Client: How does a binder cover a site where aromatic rings and methionines lie among charged side chains? My target is a Chryseobacterium DUF6705 domain-containing protein: MQKNIFILFIFFYSYIAGQKFPIKRTFDYSKWYIIKGKDLKRGDYFKDKKGKYNPYIGTWYYKENDLVFILKLQKVQFLFASKDNKSYYWWYMDRMVSTFKIIKDNIVLIDNLNAPAINTSYQKDKKEKDQYGSFMMGVDENSLGGQLRDTNLKYFYAYIYYNNIDDKIKIKLNKISSCKYSAMQNEPLCLIPNEIELSRYKSDN

The starting minibinder has 77 residues: GEDRRYELFVDAQKRANALVNNPRISLDDLMDEMHRVAGQLQAAKDAGASAEEVERLRHELQVYFLAMHFMTTRGRQ

Computed backbone of the complex, before any changes:
């Protein structure tokens, strides 16, 4: 329900903003890696036409003892936009973004699970850096690579792969040297083991 | 396999992070380099270059692509 409302809102908002940042040409995502820069034009959209991101979409669950980690992965039509002296340059790419929730000893340490997904680099009147969520991008056929951001932390790099045999994901976090004992309560992602396996979260089932 | 893919990602994220942490590098600079490497990759494929050379260029392209994503996620442009 919430995801369907969010997708509808994005299409509706993009329609209104489309008068400002219209999509003019649509390519498969794979074309992004082989285009020439002079061929990238305002209104280009690199879409995940083959559904490479689809297996990752959903809510994923990990629990070990008193630690719970819930990760939501969403595909968004991400708007890259910047303003030069007289106009905007803009283009779109499908991008995986994430939100998450961490519970330790029955205490919710962070919960932006249901926050709206970040879907643009354009921030007309904002200077806020701590509004950025986490993102993942494709690395190869069966993996995502990107970063996860904690409220007060440097970015933790994440490599996620999907196992289609048992419908699970495995996450490898590169956070060594960034996690110090004195900072752990302000860095909830530091509580997550460097390698974990998550099952697809199914409410009521 | 998986270990090799992860090691390549670790290398790419380190190199991408260095690019983003350099205050003299803009998003436009990253896009320009990404375009240049993408052109090299296409030329190598057209010339029938080895799978290893094509993979090396794809990895280079991913470094700049990842840097672009880091820059736009962290709010620096």
């Amino acid at each position: 329900m919430q995801k369907n409302i969010f997708i509808l809102f994005i299409f509706f908002y993009s329609y209104i903003a489309g008068q400002k940042f219209p999509i003019k040409r649509t390519f498969d995502y794979s074309k992004w890696y082989i285009i020439k820069g002079k061929d990238l034009k305002r209104g280009d959209y690199f879409k995940d036409k083959k559904g490479k991101y689809n297996p990752y979409i959903g809510t994923w669950y990990y629990k070990e003892n008193d630690l719970v980690f819930i990760l939501k992965l969403q595909k968004v039509q991400f708007l890259f936009a910047s303003k030069d002296n007289k106009s905007y340059y803009w283009w779109y790419m499908d991008r995986m973004v994430s939100t998450f929730k961490i519970i330790k000893d029955n205490i919710v340490l962070i919960d932006n699970l249901n926050a709206p997904a970040i879907n643009t680099s354009y921030q007309k009147d904002k200077k806020e850096k701590d509004q950025y969520g986490s993102f993942m991008m494709g690395v190869d056929e069966n993996s995502l690579g990107g970063q996860l951001r904690d409220t007060n932390l440097k970015y933790f790099y994440a490599y996620i792969y999907y196992n289609n045999i048992d419908d699970k994901i495995k996450i490898k976090l590169n956070k060594i040297s960034s996690c110090k004992y004195s900072a752990m309560q302000n860095e909830p992602l530091c509580l997550i083991p460097n390698e974990i396996e998550l099952s697809r979260y199914k409410s009521d089932n | 396999g998986e270990d090799r893919r992860y090691e390549l990602f670790v290398d790419a994220q380190k190199r991408a992070n260095a690019l983003v942490n350099n205050p003299r590098i803009s998003l436009d600079d990253l896009m320009d380099e990404m375009h240049r490497v993408a052109g090299q990759l296409q030329a190598a494929k057209d010339a029938g270059a080895s799978a290893e050379e094509v993979e090396r260029l794809r990895h280079e392209l991913q470094v700049y692509f990842l840097a672009m994503h880091f820059m736009t996620t962290r709010g620096r442009q």

Consultant: It must bury greasy surface while leaving polar groups with partners or water. Every structure and outcome here comes from computation, with nothing measured in a lab. Each candidate is compared with the reference, the best design so far.

Client: Binder Gln13, in helix 1, rests against target Tyr157. What would you anticipate from Gln13Pro?

Consultant: A large decline in predicted binding, with no reliable pose. Proline lacks a backbone amide hydrogen and probably disrupts the helix.

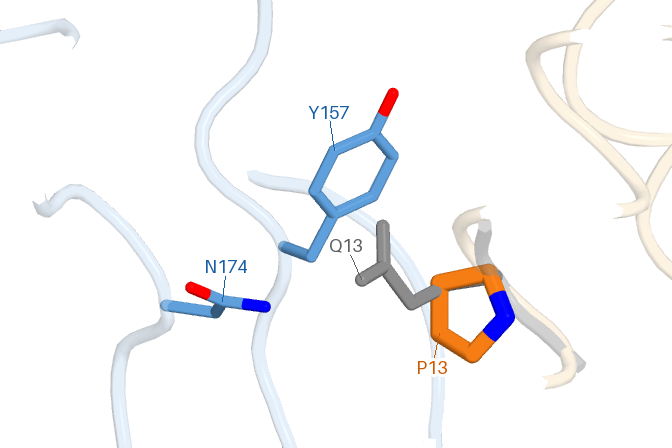
Gln13Pro is overlaid on the earlier pose near target Tyr157 and Asn174, with the old side chain gray, the new orange and target residues blue. Here and below, any dashes link polar atoms that lie close in one sampled model; only those that persist from model to model count as bonds in the text.

Client: Binder Arg5 forms a salt bridge with target Asp140. Would binding be better or worse after Arg5Trp/Gln13Leu?

Consultant: Much worse, the prediction says, and the binder's placement is uncertain. Losing the bridge may matter, but neither edit is isolated.

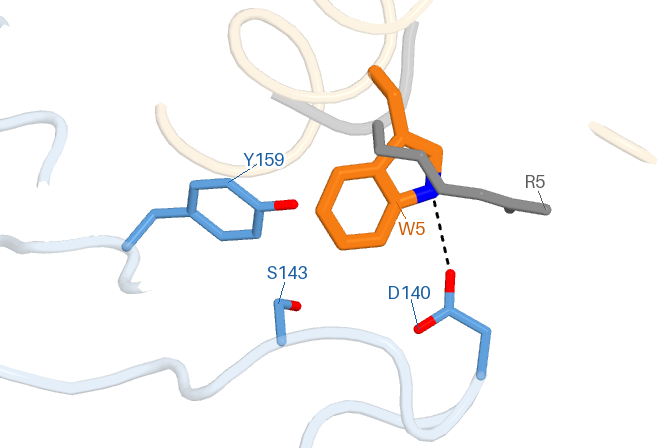
Arg5Trp is shown with target Asp140, Ser143 and Tyr159.

Client: In helix 3, Gln62 hydrogen-bonds to the target's Val139 backbone, while Arg74 bonds to target Gln147 and Tyr157 and touches Tyr155. How does Gln62Met/Arg74Val affect the favourability of binding?

Consultant: It is predicted to fall sharply. No dependable pose emerges, though neither new side chain could keep those bonds.

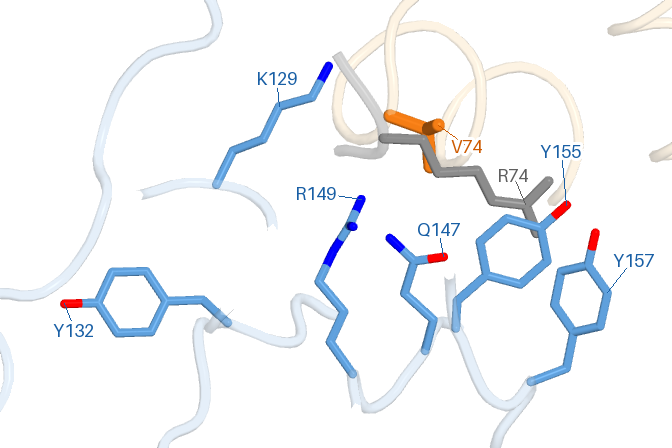
Arg74Val appears near target Gln147, Arg149, Tyr155 and Tyr157.

Client: Binder Phe70 contacts target Phe135, Gln147 and Tyr157; binder Thr72 touches target Phe80 and hydrogen-bonds to Arg95. Is Gln62His/Phe70His/Thr72Tyr favourable or unfavourable?

Consultant: Strongly unfavourable, as modelled. Without a trustworthy pose, poorer packing and crowding by tyrosine are only guesses.

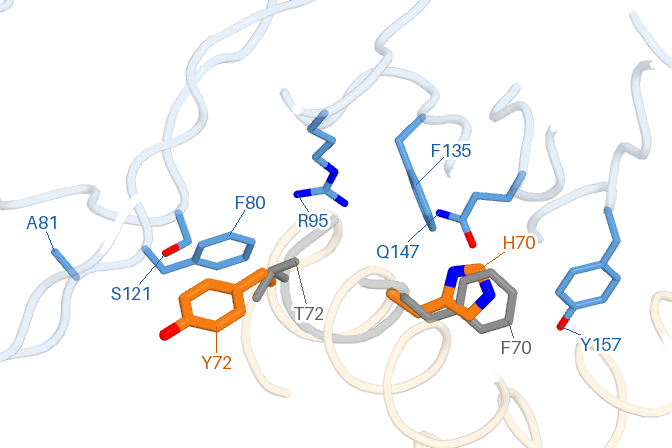
Thr72Tyr and Phe70His are overlaid on the earlier pose near target Phe80, Arg95, Phe135 and Tyr157.

Client: Binder Tyr6 lies against target Tyr159 and Lys172. Does Tyr6Asp/Phe70Tyr favour binding or disfavour it?

Consultant: It heavily disfavours predicted binding, leaving the pose unresolved. Trading a packing ring for a small charge could be costly, as could the added hydroxyl at 70.

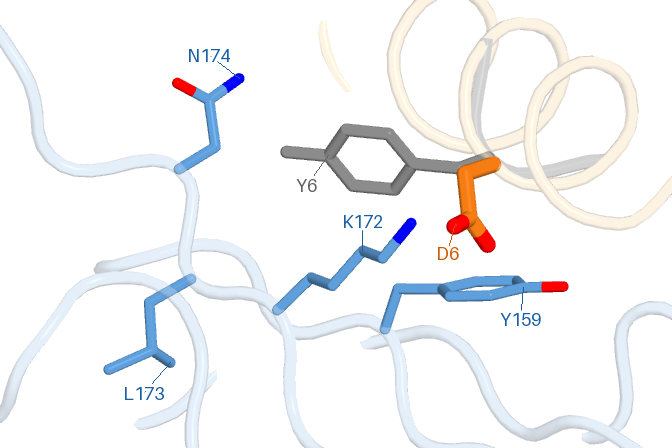
Tyr6Asp is overlaid on the earlier pose beside target Tyr159 and Lys172.

Client: His35, in helix 2, touches target Lys36, and Met68, in helix 3, meets target Trp32 and Trp91. Would His35Asp/Gln62Arg/Met68Ile make the complex more or less stable?

Consultant: Less stable, by prediction. Charge and shape change together, and there is no reliable pose to explain the decline.

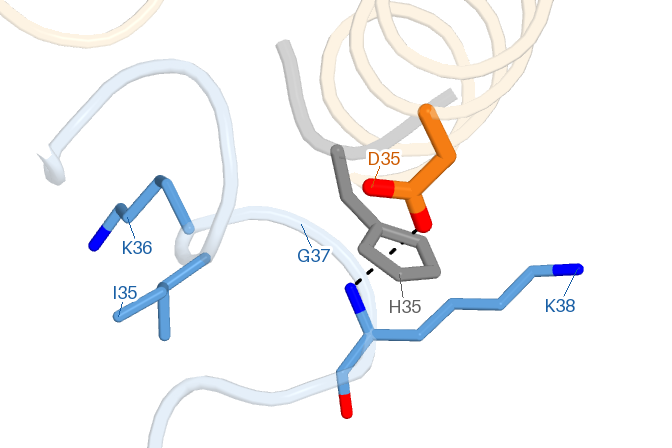
His35Asp is shown beside target Ile35, Lys36, Gly37 and Lys38.

Client: Met31, in helix 2, grazes target Leu40. What would you expect from Met31Ser/Arg74Phe?

Consultant: A decline in computed binding, again without a settled pose. Losing Arg74's hydrogen bonds or methionine's bulk might contribute. The start remains the reference.

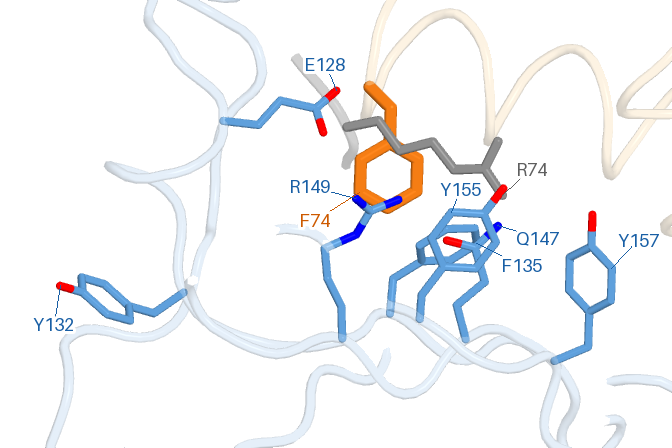
Arg74Phe appears among target Phe135, Gln147, Arg149 and Tyr155.

Client: Glu2, early in helix 1, touches and hydrogen-bonds to target Tyr161. Better or worse after Glu2His?

Consultant: Far better in predicted binding, making this the reference. His2 hydrogen-bonds to target Tyr159 and lies against both that ring and Tyr161. Binder Arg5 now touches target Tyr159, binder Tyr6 bonds to the target's Leu173 backbone, and binder Val10 meets target Asn174. A polar ring probably suits these tyrosines better than a carboxylate, helping seat the helix.

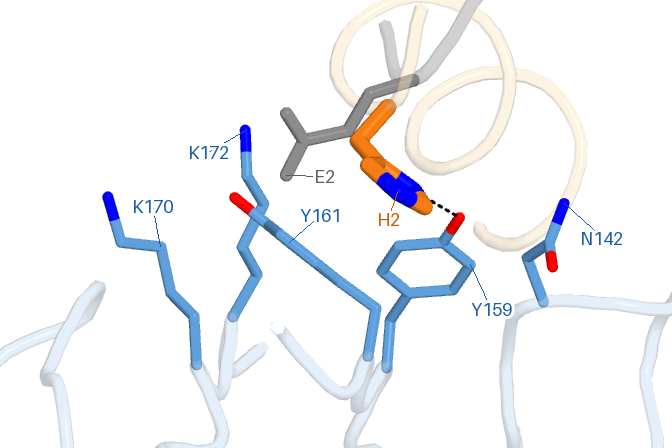
Glu2His is shown with target Tyr159, Tyr161 and Lys172.

Client: Asn17, further along helix 1, hydrogen-bonds to target Tyr157. What does Asn17Gln do to the favourability of binding?

Consultant: It goes down in the prediction. Yet Gln17 bonds to target Tyr155 as well as Tyr157, and binder His35 gains contact with target Ile35. The contacts don't explain this result.

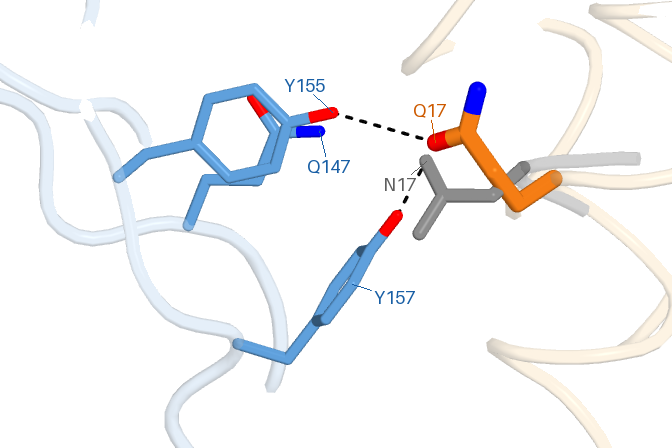
Asn17Gln appears beside target Gln147, Tyr155 and Tyr157.

Client: Binder Gln13 now touches target Tyr157 and hydrogen-bonds to Asn174. Phe65, in helix 3, sits against target Trp32, Tyr33, Met93 and Met137. Is Gln13Ala/Phe65Lys favourable or unfavourable?

Consultant: Favourable, as computed, and both edits join the reference. Ala13 keeps the Tyr157 contact, and Lys65 keeps all but Met93. Binder Tyr6 gains packing with target Leu173, while binder Asn17 loses its bond to target Tyr157. Alanine may steady the helix, and lysine's long chain can lie along aromatic rings, but the credit can't be divided.

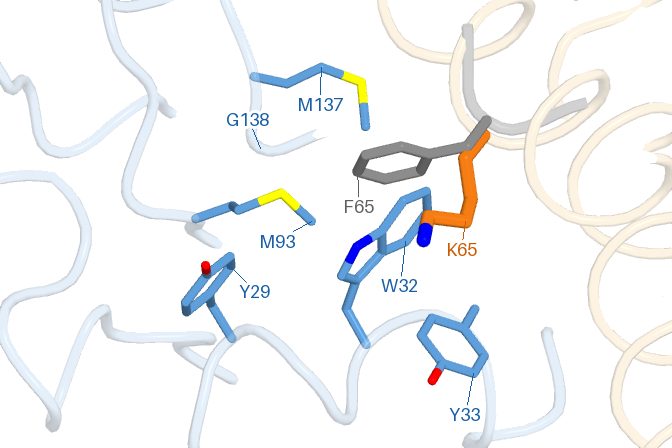
Phe65Lys is shown among target Trp32, Tyr33, Met93 and Met137.

Client: Here binder Asn17 only brushes target Tyr157, Met68 still meets target Trp32 and Trp91, and Arg74 leans on target Tyr155. Does Asn17Gln/Met68Val/Arg74Glu favour binding or disfavour it?

Consultant: It favours predicted binding, and all three carry forward. Gln17 hydrogen-bonds to target Gln147, Val68 retains target Trp32, and binder Gln77 gains target Tyr155. Glu74 forms a salt bridge with target Arg149, touches Gln147, bonds to Phe135's backbone and, through its own backbone, to Lys124. An acid plausibly suits that basic neighbourhood, although its effect isn't isolated. Asn17Gln hurt alone earlier, so it may be a passenger.

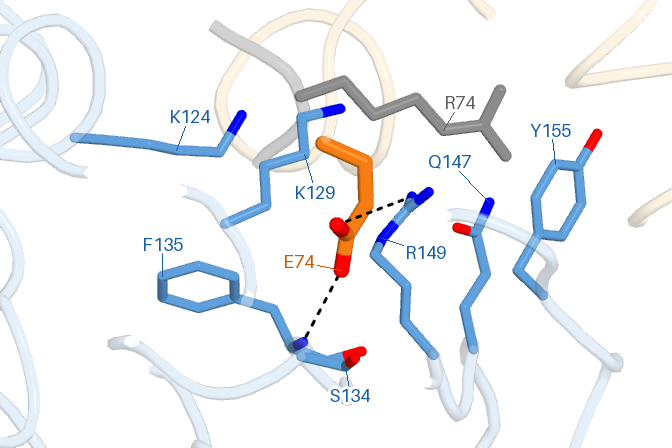
Arg74Glu appears with target Lys124, Phe135, Gln147 and Arg149.

Client: With Glu74 so placed, and binder Gln62 still bonded to target Val139, would Gln62Met/Glu74Tyr make the complex more or less stable?

Consultant: About equally stable, as modelled, so the reference stays. Met62 touches Val139 without the bond. Tyr74 lies against target Phe135, Gln147 and Arg149, and bonds to the Gly133 and Phe135 backbones. These contacts may offset the lost salt bridge.

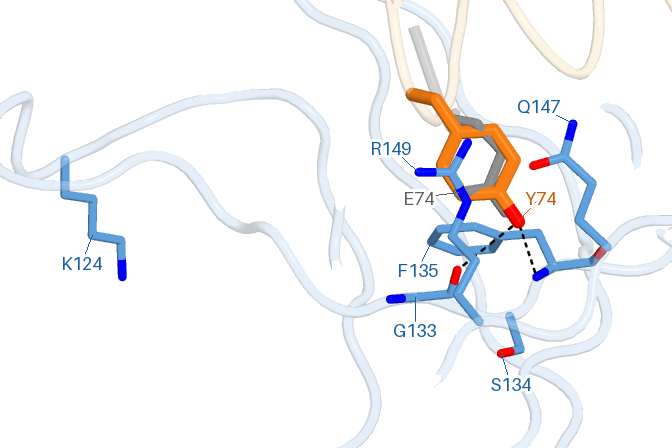
Glu74Tyr is shown near target Gly133, Phe135, Gln147 and Arg149.

Client: His69, in helix 3, hydrogen-bonds to target Arg95 and contacts Phe135, Met136 and Met137. What do you anticipate from His69Trp?

Consultant: A decline in predicted binding. Trp69 touches target Met93, Arg95, Met136 and Met137, but the hydrogen bond disappears, as does binder Gln62's bond to target Val139. The bigger ring may displace its neighbours.

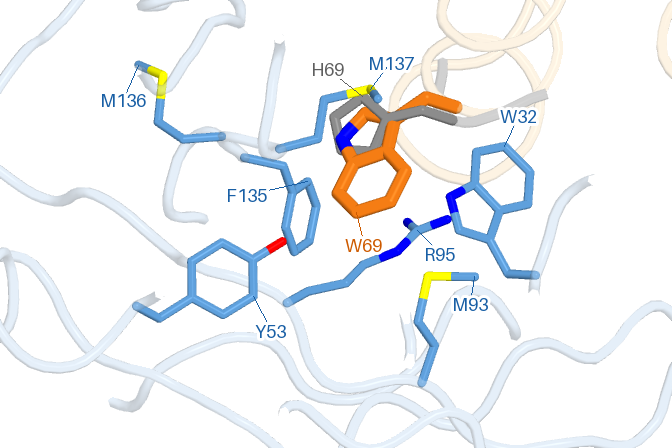
His69Trp appears among target Met93, Arg95, Phe135 and Met137.

Client: Lys14, in helix 1, touches target Tyr157, and Ala38, in helix 2, touches target Tyr33. Better or worse after Lys14Trp/Ala38Tyr?

Consultant: Neither; binding is expected to be similar, and the reference holds. Trp14 adds target Ile176 and a hydrogen bond to Asn174, while Tyr38 adds target Ile34. Both positions seem to accept bulk without evident reward.

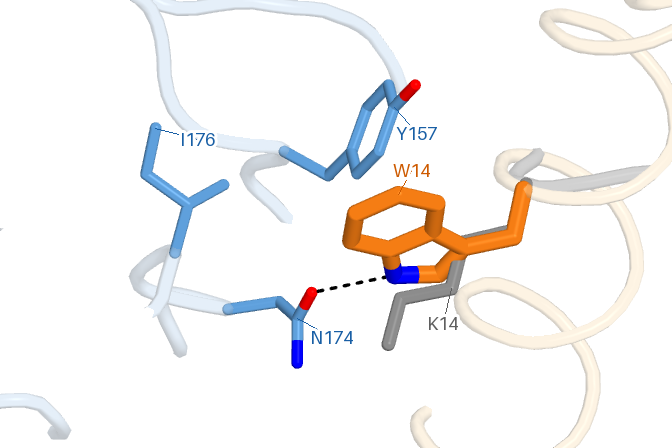
Lys14Trp is shown with target Tyr157, Asn174 and Ile176.

Client: In the binder's loops, Ser26 skims target Asn85, while Gln77 hydrogen-bonds to target Arg149 and touches Tyr155. How does Ser26Thr/Gln77Arg affect favourability?

Consultant: It is essentially unaffected in the prediction, so neither edit is kept. Thr26 makes no lasting contact, and Arg77 retains only target Tyr155, suggesting that Gln77's bond is dispensable.

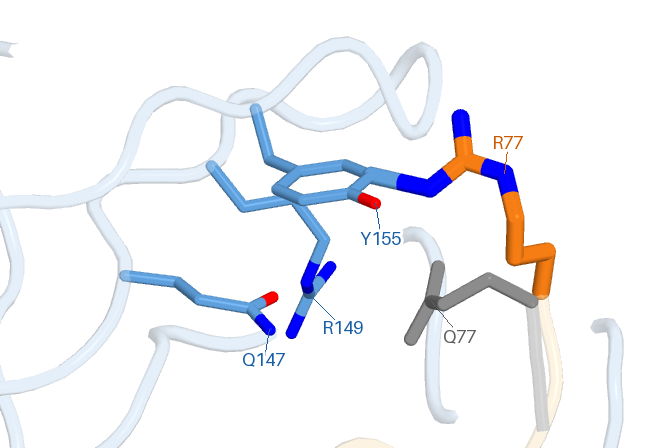
Gln77Arg appears beside target Gln147, Arg149 and Tyr155.

Client: Binder Phe9 nestles among target Val139, Gly145, Gly146, Tyr157, Ala158 and Tyr159. Binder Arg5 now hardly reaches target Asp140 and Tyr159, and binder His35 touches target Lys36 and bonds to Ile34's backbone. Is Arg5Lys/Phe9His/His35Val favourable or unfavourable?

Consultant: Unfavourable for predicted binding. Lys5 touches target Tyr159, and Val35 keeps only target Lys36. His9 bonds to the target's Gly146 and Ala158 backbones but loses Val139 and Tyr157. That patch may prefer a nonpolar ring, though the other edits could share the blame.

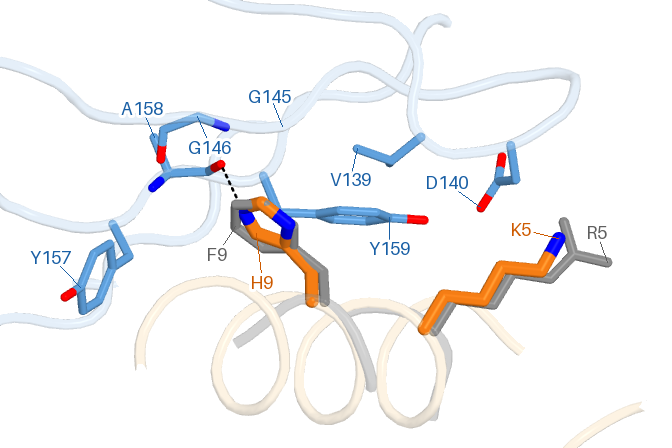
Phe9His and Arg5Lys are shown with target Val139, Asp140, Gly146, Ala158 and Tyr159.

Client: Which design ranks best overall?

Consultant: The one carrying Glu2His/Gln13Ala/Asn17Gln/Phe65Lys/Met68Val/Arg74Glu. It has a confidently modelled interface and is predicted to bind far better than the start: GHDRRYELFVDAAKRAQALVNNPRISLDDLMDEMHRVAGQLQAAKDAGASAEEVERLRHELQVYKLAVHFMTTEGRQ

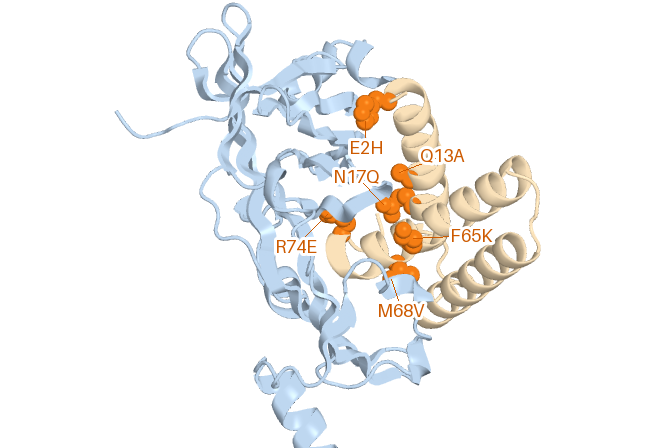
The final complex shows the target in pale blue and the binder in pale orange, with side chains that differ from the start as orange spheres.

Client: So what does this target want from a binder?

Consultant: On helix 1, the predictions favour histidine at 2 against target Tyr159 and Tyr161, the clearest single gain. Rings at 6 and 9 and alanine at 13 also look suitable, though that evidence comes from combined edits.

On helix 3, they favour histidine over tryptophan at 69, bonded to target Arg95, with binder Phe70 and Thr72 retained alongside. Lys65 and Val68 cover target Trp32, and position 74 accepts glutamate or tyrosine, each engaging target Arg149 and the Phe135 backbone.

They argue against proline within helix 1, and suggest caution about replacing the rings at 6, 9 and 70 with more polar groups. Extra bulk or hydrogen bonds alone do not ensure better predicted binding.